How does a small protein hold on to a surface that is greasy in one place and charged in the next? That is the problem posed by the HTH araC/xylS-type domain-containing protein from Flavobacteriaceae, a member of a family best known for binding DNA. The site is built mostly from helices. Leu17, Val25, Phe64, Ile68, Tyr72 and Leu106 offer oily or aromatic surface, while Asp13, Glu14 and Asp18 form an acidic edge, and Lys81 and Arg71 add positive charge. A binder has to bury the first kind of surface without leaving the second unsatisfied.

Everything here, structures and outcomes alike, is a model's prediction; nothing has been measured at the bench.

The target sequence: MFPSSEVTTNNIDEIFLDKATKIIVNNISDVDFKQEDLLKEMGIGRSQLYRKINSLTGNNPSYFIRTIRLRYASDLLVQNKYSIKEVTHLSGFNSTAYFSKTFRELFNVTPSEYIEQHKKETE

The starting binder, a 65-residue minibinder: MKKKNKASKEDLAEFQEFLAAISAAASLKKEGYLPISWEEFIKNPNGDKIVIEALKKRREAKKKQ

The predicted pose of the binder on its target:
Amino acid sequence: MFPSSEVTTNNIDEIFLDKATKIIVNNISDVDFKQEDLLKEMGIGRSQLYRKINSLTGNNPSYFIRTIRLRYASDLLVQNKYSIKEVTHLSGFNSTAYFSKTFRELFNVTPSEYIEQHKKETE
Amino acid sequence: MKKKNKASKEDLAEFQEFLAAISAAASLKKEGYLPISWEEFIKNPNGDKIVIEALKKRREAKKKQ
């Protein structure tokens, strides 16, 4: 291991989250990827995954995965390259209705409203 | 029917840069250097900048030793 400019990724908790988020992103478009797959790839048990994610983020693992997916979806929405249906599937959701509902829960706007808000920003 | 549409390499690369901040944000919040919640961080387009500022504060605190 070499120090990466003192970004301070030496902390065991930081290393854990870094690995977990990389696994999630590597599988982000896979609608079948769930917390069971995350714990398999991390090589840990369900209790340990829950305790670490909850202590570090305040969230359960399913919600943690979902917020990462939703953030990725928000980045894709403003690229003007993909329809909402395409973004739904690219970010690992299998239902546009469910995607829109959970997106609104996090961002307080629908995916369409989010695009409109950020479309004006880039012009 | 395949659900594995690939996002472009550019889209993934931009997101991976944000990911480097996620692990640091949790540690920084636990140590008291990050003033925002996980949700505030994850949905903030400038979340990485907030993390960079918090890292500077932690580094400055270490230099006093």

The binder has three helices. In helix 1, Phe15 sits among the target's Val25, Ile68, Arg71 and Tyr72, and Asp11 pairs with the target's Lys81. In helix 2, Trp38 and Ile42 cover more of the oily surface. Each trial makes one substitution in the current lead, which is replaced only when a variant is predicted to bind better.

How would you describe the impact of Ala24 to Lys, in helix 1, on binding? Positive, most likely: the variant is predicted to bind better and becomes the current lead. Ala24 hardly reaches the target's Glu14. Lys24 lies against Glu14, forms a salt bridge with it and hydrogen-bonds to the target's Asn10. The likely reason is charge, a positive side chain meeting an acidic edge.

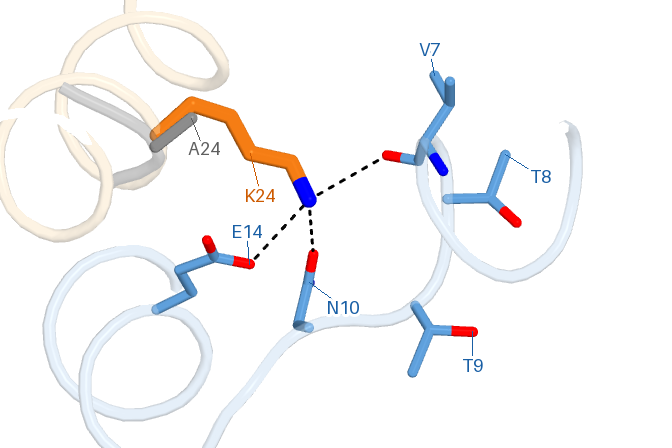
Ala24 to Lys, with the old side chain in gray, the new one in orange and the target's residues, including Asn10 and Glu14, in blue. Each close-up shows one of several predicted models, with close polar atoms joined by dashes; some don't hold up in repeat predictions, and the text doesn't count them.

With Lys24 in place, does Phe15 to Tyr, also in helix 1, leave binding intact? No, the prediction is that it impairs binding, and the lead stays. Phe15 packs on the target's Val25, Ile68, Arg71 and Tyr72. Tyr15 keeps most of that and gains a hydrogen bond to the backbone of Ile68, but loses its packing on that residue. Hydrogen bonds made elsewhere by Ser8, Trp38 and Lys43 disappear too. Perhaps the added hydroxyl suits this oily pocket poorly.

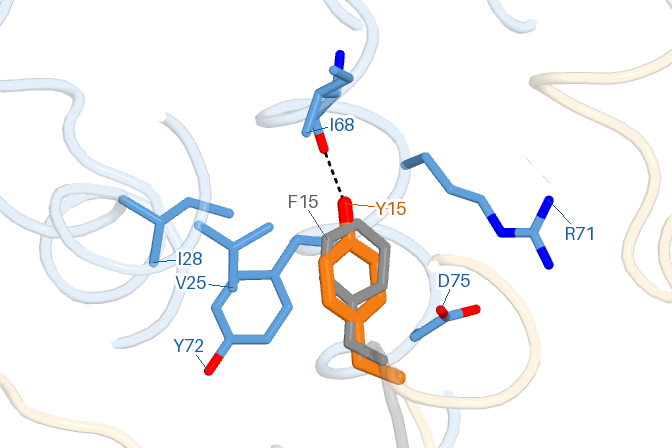
Phe15 to Tyr, drawn with the target's Val25, Ile68, Arg71 and Tyr72.

How would Ile42 to Arg, in helix 2, change the interaction with the target? It would weaken it, and by a large margin in the prediction, so the lead is unchanged. Ile42 packs on the target's Thr67, Arg71 and Leu106. Arg42 turns to Tyr63 and Thr67, hydrogen-bonding to Tyr63, and gives up Leu106. The backbone hydrogen bond to Arg71 survives, yet the whole binder shifts and Asp11 loses its contacts with Leu76 and Tyr82. A plausible cause is a charged side chain placed where an oily one was buried, close to the target's own Arg71.

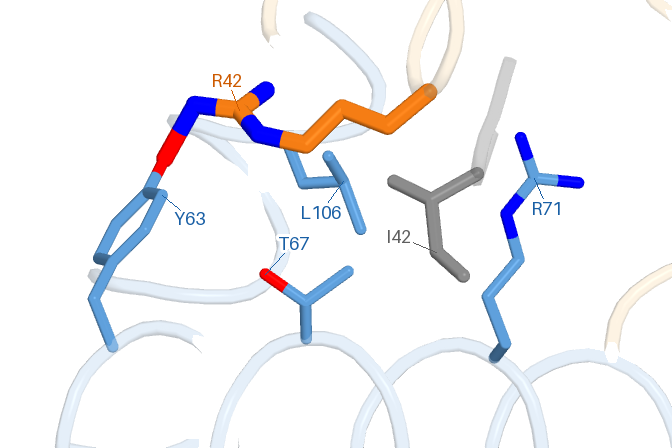
Ile42 to Arg, drawn with the target's Tyr63, Thr67, Arg71 and Leu106.

Would you keep the Ser27 to Asp variant, in helix 1, or drop it? Either way; predicted binding doesn't shift, and the lead stays as it is. Ser27 hydrogen-bonds to the target's Asn11 and Glu14. Asp27 loses both bonds and puts a negative charge near Asp13 and Glu14, which ought to cost something. Trp38 gains packing on the target's Leu56, but the contacts don't show whether that makes up the difference.

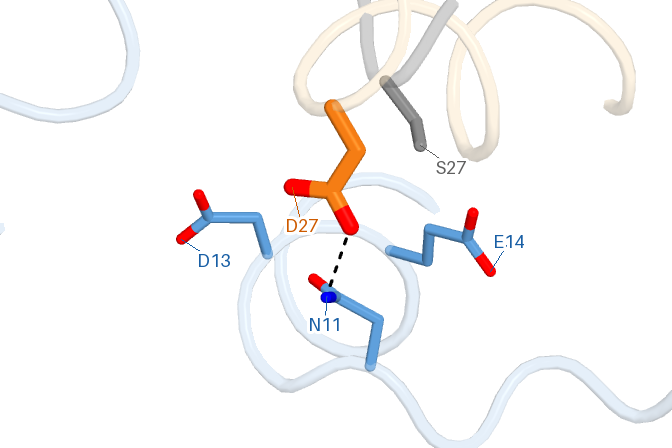
Ser27 to Asp, drawn with the target's Asn11, Asp13 and Glu14.

I'd be much obliged if you could tell me whether Trp38 to Asn, in helix 2, improves the affinity of this binder for the target. No, predicted affinity drops, and the lead holds. Trp38 packs on the target's Thr57 and Phe64 and hydrogen-bonds to Thr67. Asn38 keeps only Thr57. Ile42 also loses its packing on Leu106. The simplest inference is that a small polar side chain cannot cover the surface that the large aromatic one did.

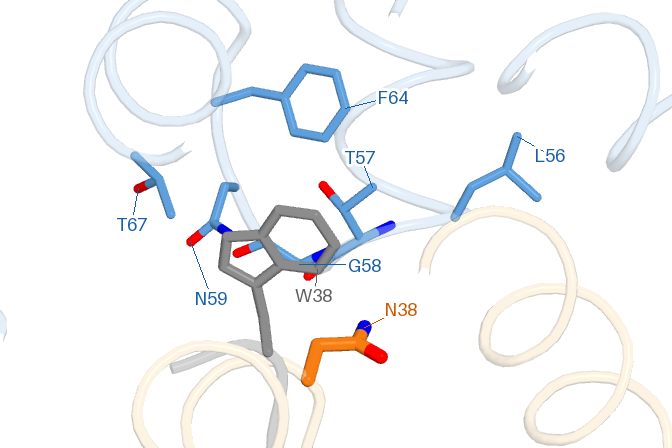
Trp38 to Asn, drawn with the target's Thr57, Phe64 and Thr67.

How is the thermodynamic favourability of binding affected by Lys63 to Ala, near the end of helix 3? It is unaffected, according to the prediction, and the lead remains. Lys63 has no lasting contact with the target, and neither does Ala63. With nothing held, there is probably little to lose.

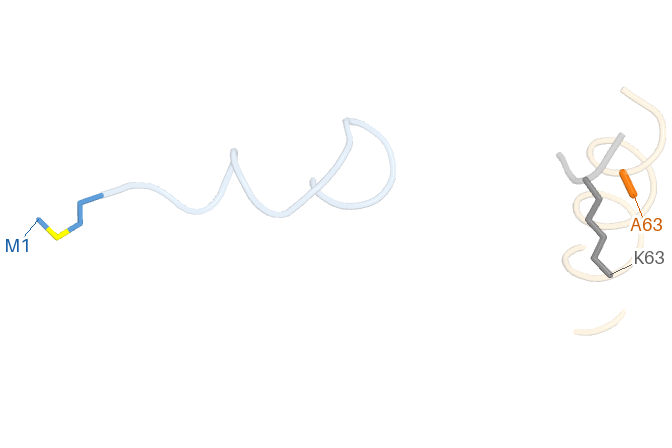
Lys63 to Ala, drawn with the target's Met1.

How would you describe the impact of Phe18 to Asp, back in helix 1, on binding? Negative, most likely, so the lead is kept. Phe18 lies against the target's Arg71. Asp18 no longer packs there and brings its negative charge near the target's Asp75. Ser23 loses its contact with the target's Glu14, and Trp38 its hydrogen bond to Thr67. Lost aromatic cover and repulsion between like charges could both contribute.

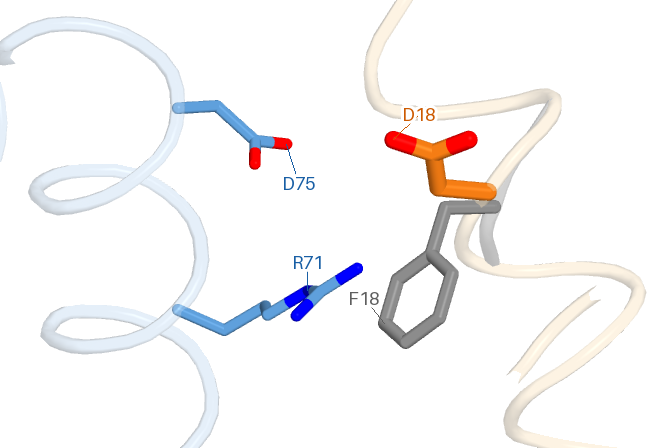
Phe18 to Asp, drawn with the target's Arg71 and Asp75.

Does Lys43 to Tyr, in helix 2, leave binding intact? Yes, essentially untouched in the prediction, and the lead does not change. The Lys43 side chain hydrogen-bonds to the backbone of the target's Leu106 and packs on Phe107. Tyr43 gives up the bond but stays on Phe107, where an aromatic ring is a reasonable partner. That retained packing may be enough.

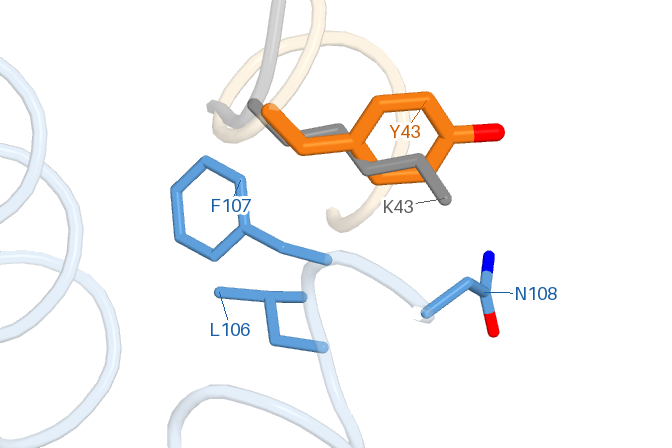
Lys43 to Tyr, drawn with the target's Leu106, Phe107 and Asn108.

How would Ile42 to Met, at the position where Arg was tried, change the interaction with the target? It likely wouldn't change it, and the lead stays. Met42 still packs on the target's Thr67 and Arg71, exchanges Leu106 for Ile68, and keeps the backbone hydrogen bond to Arg71. Set beside the Arg variant, this suggests that the position wants an uncharged, oily side chain more than one exact shape.

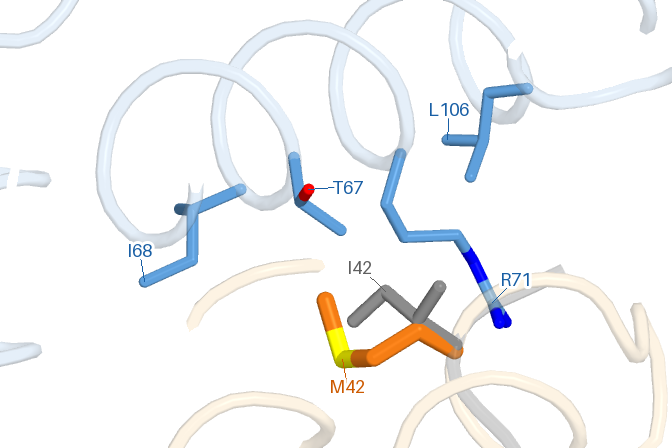
Ile42 to Met, drawn with the target's Thr67, Ile68, Arg71 and Leu106.

Would you keep the Ser23 to Arg variant, in helix 1, or drop it? Either way; binding is predicted to hold steady, and the lead is retained. Ser23 packs on the target's Glu14, Leu17 and Asp18 and hydrogen-bonds to Asp18. Arg23 keeps only the packing on Asp18. Its positive charge beside an acidic edge may offset what is lost.

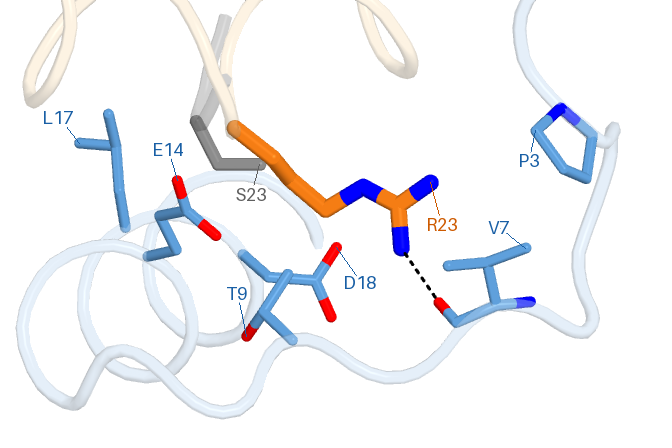
Ser23 to Arg, drawn with the target's Glu14, Leu17 and Asp18.

I'd be much obliged if you could tell me whether Lys2 to Arg, in the loop before helix 1, improves the affinity of this binder for the target. No, affinity is steady in the prediction, and the lead is unchanged. Neither side chain settles on the target, and the positive charge is the same, so little is expected to change.

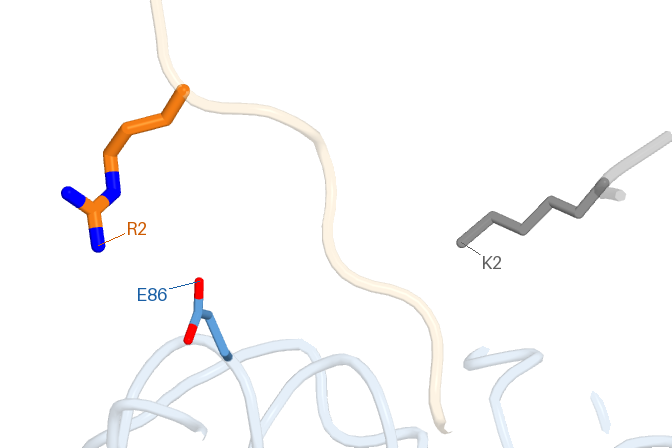
Lys2 to Arg, with the old binder laid onto the new pose and the target's Glu86 drawn.

How is the thermodynamic favourability of binding affected by Lys63 to Phe, at the site where Ala was tried? It is predicted to be unaffected, and the lead stays. Phe63 finds no steady partner on the target, just like Lys63 and Ala63. A big aromatic ring probably helps only where it has a surface to cover.

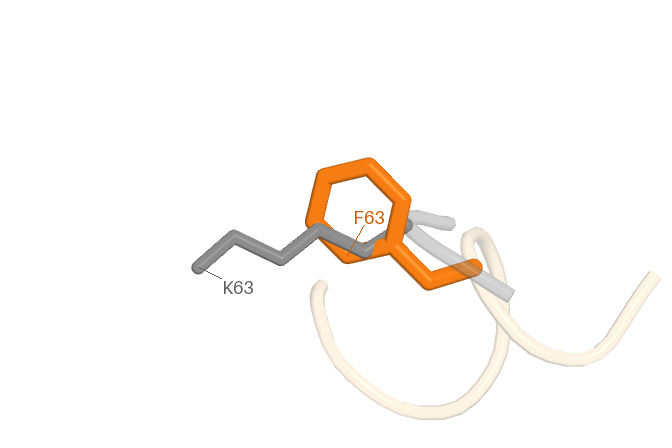
Lys63 to Phe, with the old binder laid onto the new pose and no target residue close enough to be drawn.

How would you describe the impact of Pro35 to Asp, in the loop before helix 2, on binding? Positive, most likely: predicted binding improves, and this variant, which also carries Lys24, becomes the current lead. Neither Pro35 nor Asp35 touches the target steadily. Nearby, Trp38 gains packing on the target's Ile68, while Ser23 loses its packing on Asp18. These contacts don't explain the gain.

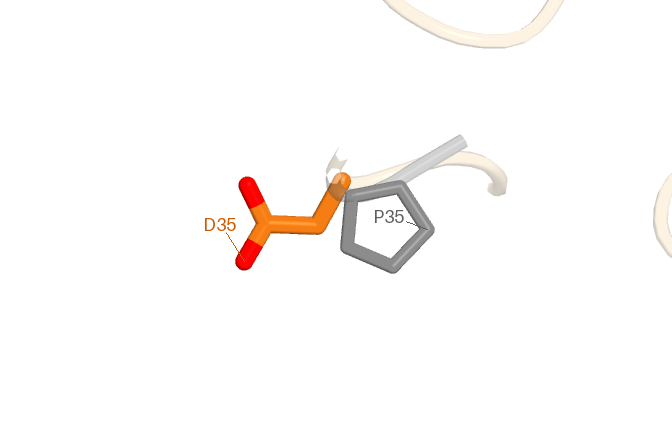
Pro35 to Asp, with no target residue close enough to be drawn.

In this new lead, does Trp38 to Tyr leave binding intact? Yes, essentially untouched, by the prediction, and the lead keeps its Trp. Tyr38 gives up the target's Asn59 and Ile68 but still packs on Thr57 and Phe64, and it keeps the hydrogen bond to Thr67. Since Asn was predicted to be worse here, an aromatic ring seems to be what matters.

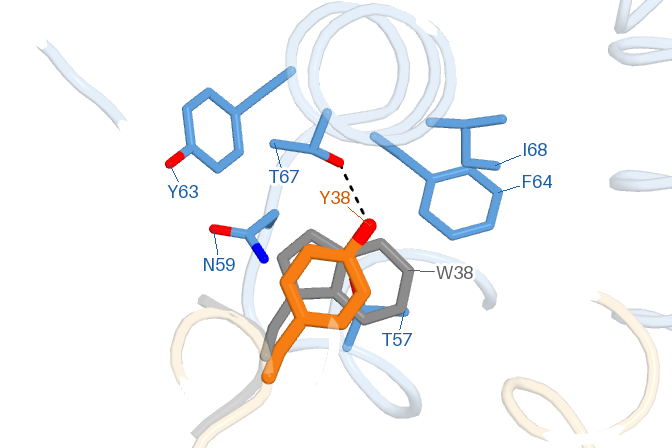
Trp38 to Tyr, drawn with the target's Thr57, Asn59, Phe64, Thr67 and Ile68.

How would Lys24 to Glu change the interaction with the target? It would weaken it, the prediction says, so Lys24 stays in the lead. Lys24 packs on the target's Glu14 and forms a salt bridge with it. The binder's new Glu24 has only a glancing contact there. Two negative side chains would be expected to repel, the mirror image of the attraction inferred for Lys.

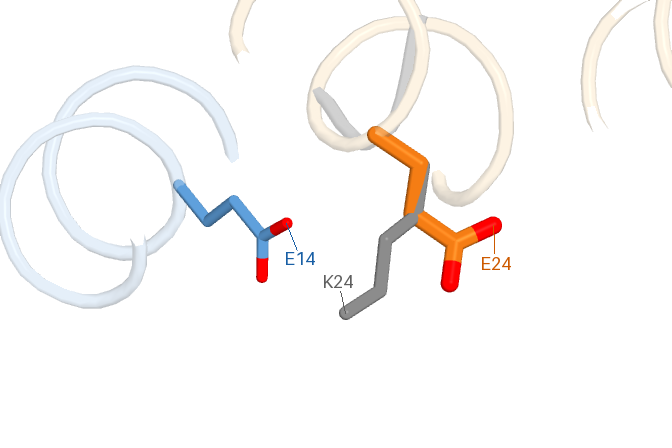
Lys24 to Glu, drawn with the target's Glu14.

Would you keep the Asp11 to Leu variant, in helix 1, or drop it? Either way; predicted binding doesn't move, and the lead stands. Asp11 packs on the target's Leu76, pairs with Lys81 and hydrogen-bonds to Tyr82. Leu11 loses both polar links, stays on Leu76 and adds Gln79. Oily contact may compensate for the lost salt bridge.

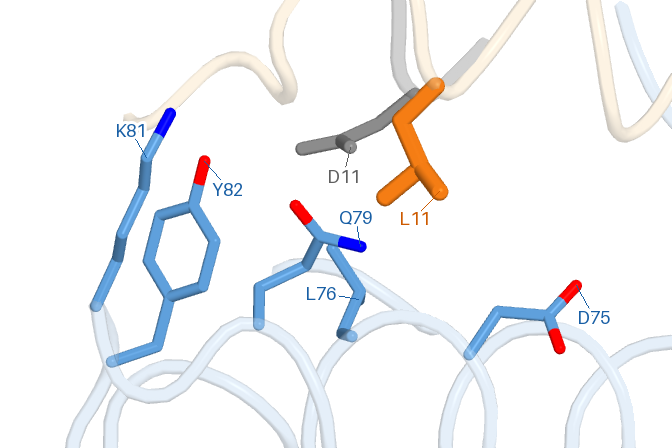
Asp11 to Leu, drawn with the target's Leu76, Gln79, Lys81 and Tyr82.

I'd be much obliged if you could tell me whether Ser23 to Leu improves the affinity of this binder for the target. No, affinity is predicted to drop, and the lead remains. Leu23 packs on the target's Leu17 and Asp18 but loses Ser23's contact with Glu14 and its hydrogen bond to Asp18. Arg, tolerated here, loses that bond too, but it brings a positive charge. An oily side chain has nothing comparable to offer the acidic residues.

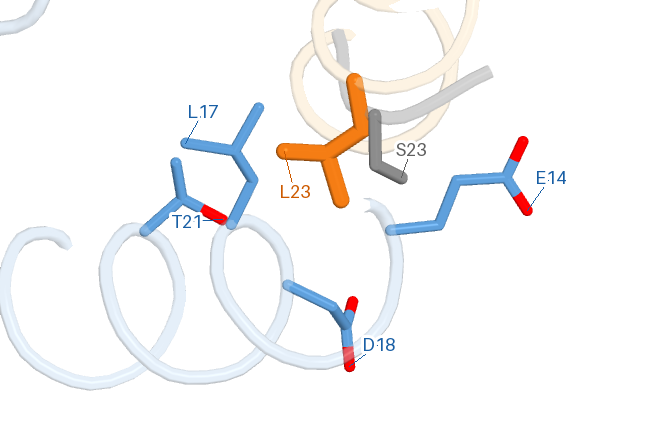
Ser23 to Leu, drawn with the target's Glu14, Leu17 and Asp18.

How is the thermodynamic favourability of binding affected by Ala25 to Trp, in helix 1? It goes up, according to the prediction, and the variant becomes the current lead. Ala25 makes no steady contact with the target, while Trp25 packs on Thr57. Ile22 also gains packing on the target's Ile68. A likely reason is size, with a large aromatic side chain reaching surface that Ala leaves open.

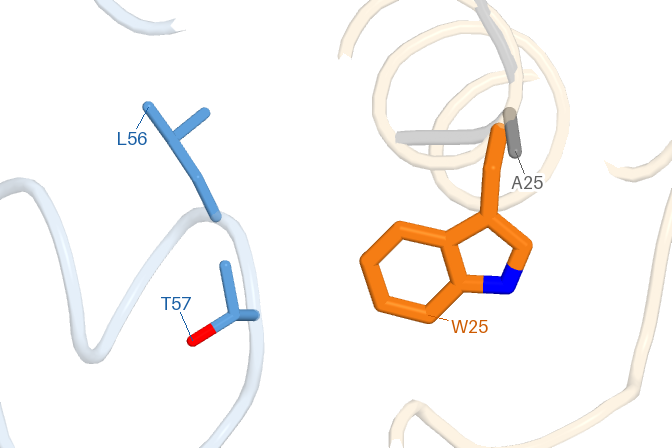
Ala25 to Trp, drawn with the target's Leu56 and Thr57.

The best design overall is therefore the one carrying Lys24, Asp35 and Trp25, and it is predicted to bind far better than the starting binder.

The final binder: MKKKNKASKEDLAEFQEFLAAISKWASLKKEGYLDISWEEFIKNPNGDKIVIEALKKRREAKKKQ

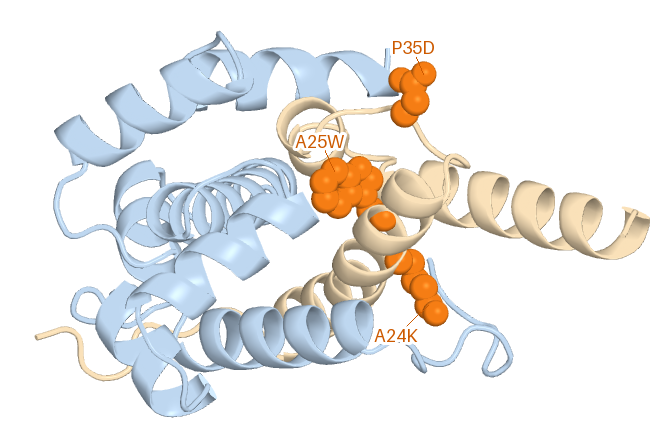
The whole final complex, with the target in pale blue, the binder in pale orange and the side chains that differ from the start as orange spheres.

What does this target want from a binder? The predictions favor oily and aromatic side chains over the middle of the site. Phe15 does better than Tyr, Phe18 better than Asp, and position 42 accepts Ile or Met but not Arg. Position 38 needs an aromatic, Trp or Tyr, rather than Asn, and position 25 gains from Trp.

Along the acidic edge, they favor a positive charge at position 24, facing the target's Glu14, and disfavor a negative one. Position 23 accepts Ser or Arg but not Leu. The rule is not absolute, since Asp at position 27 is tolerated close to the same acidic residues. Nor is every polar link essential: Asp11 can become Leu, and Lys43 can become Tyr, with little predicted change.

Positions 2 and 63 touch nothing steadily, and the substitutions tried there make no predicted difference. Asp35 is the caution against reading contacts alone, because it helps in the prediction without touching the target. What to avoid, then, is a charged or small polar side chain in the oily middle, a negative charge opposite Glu14 at position 24, and an oily side chain at position 23.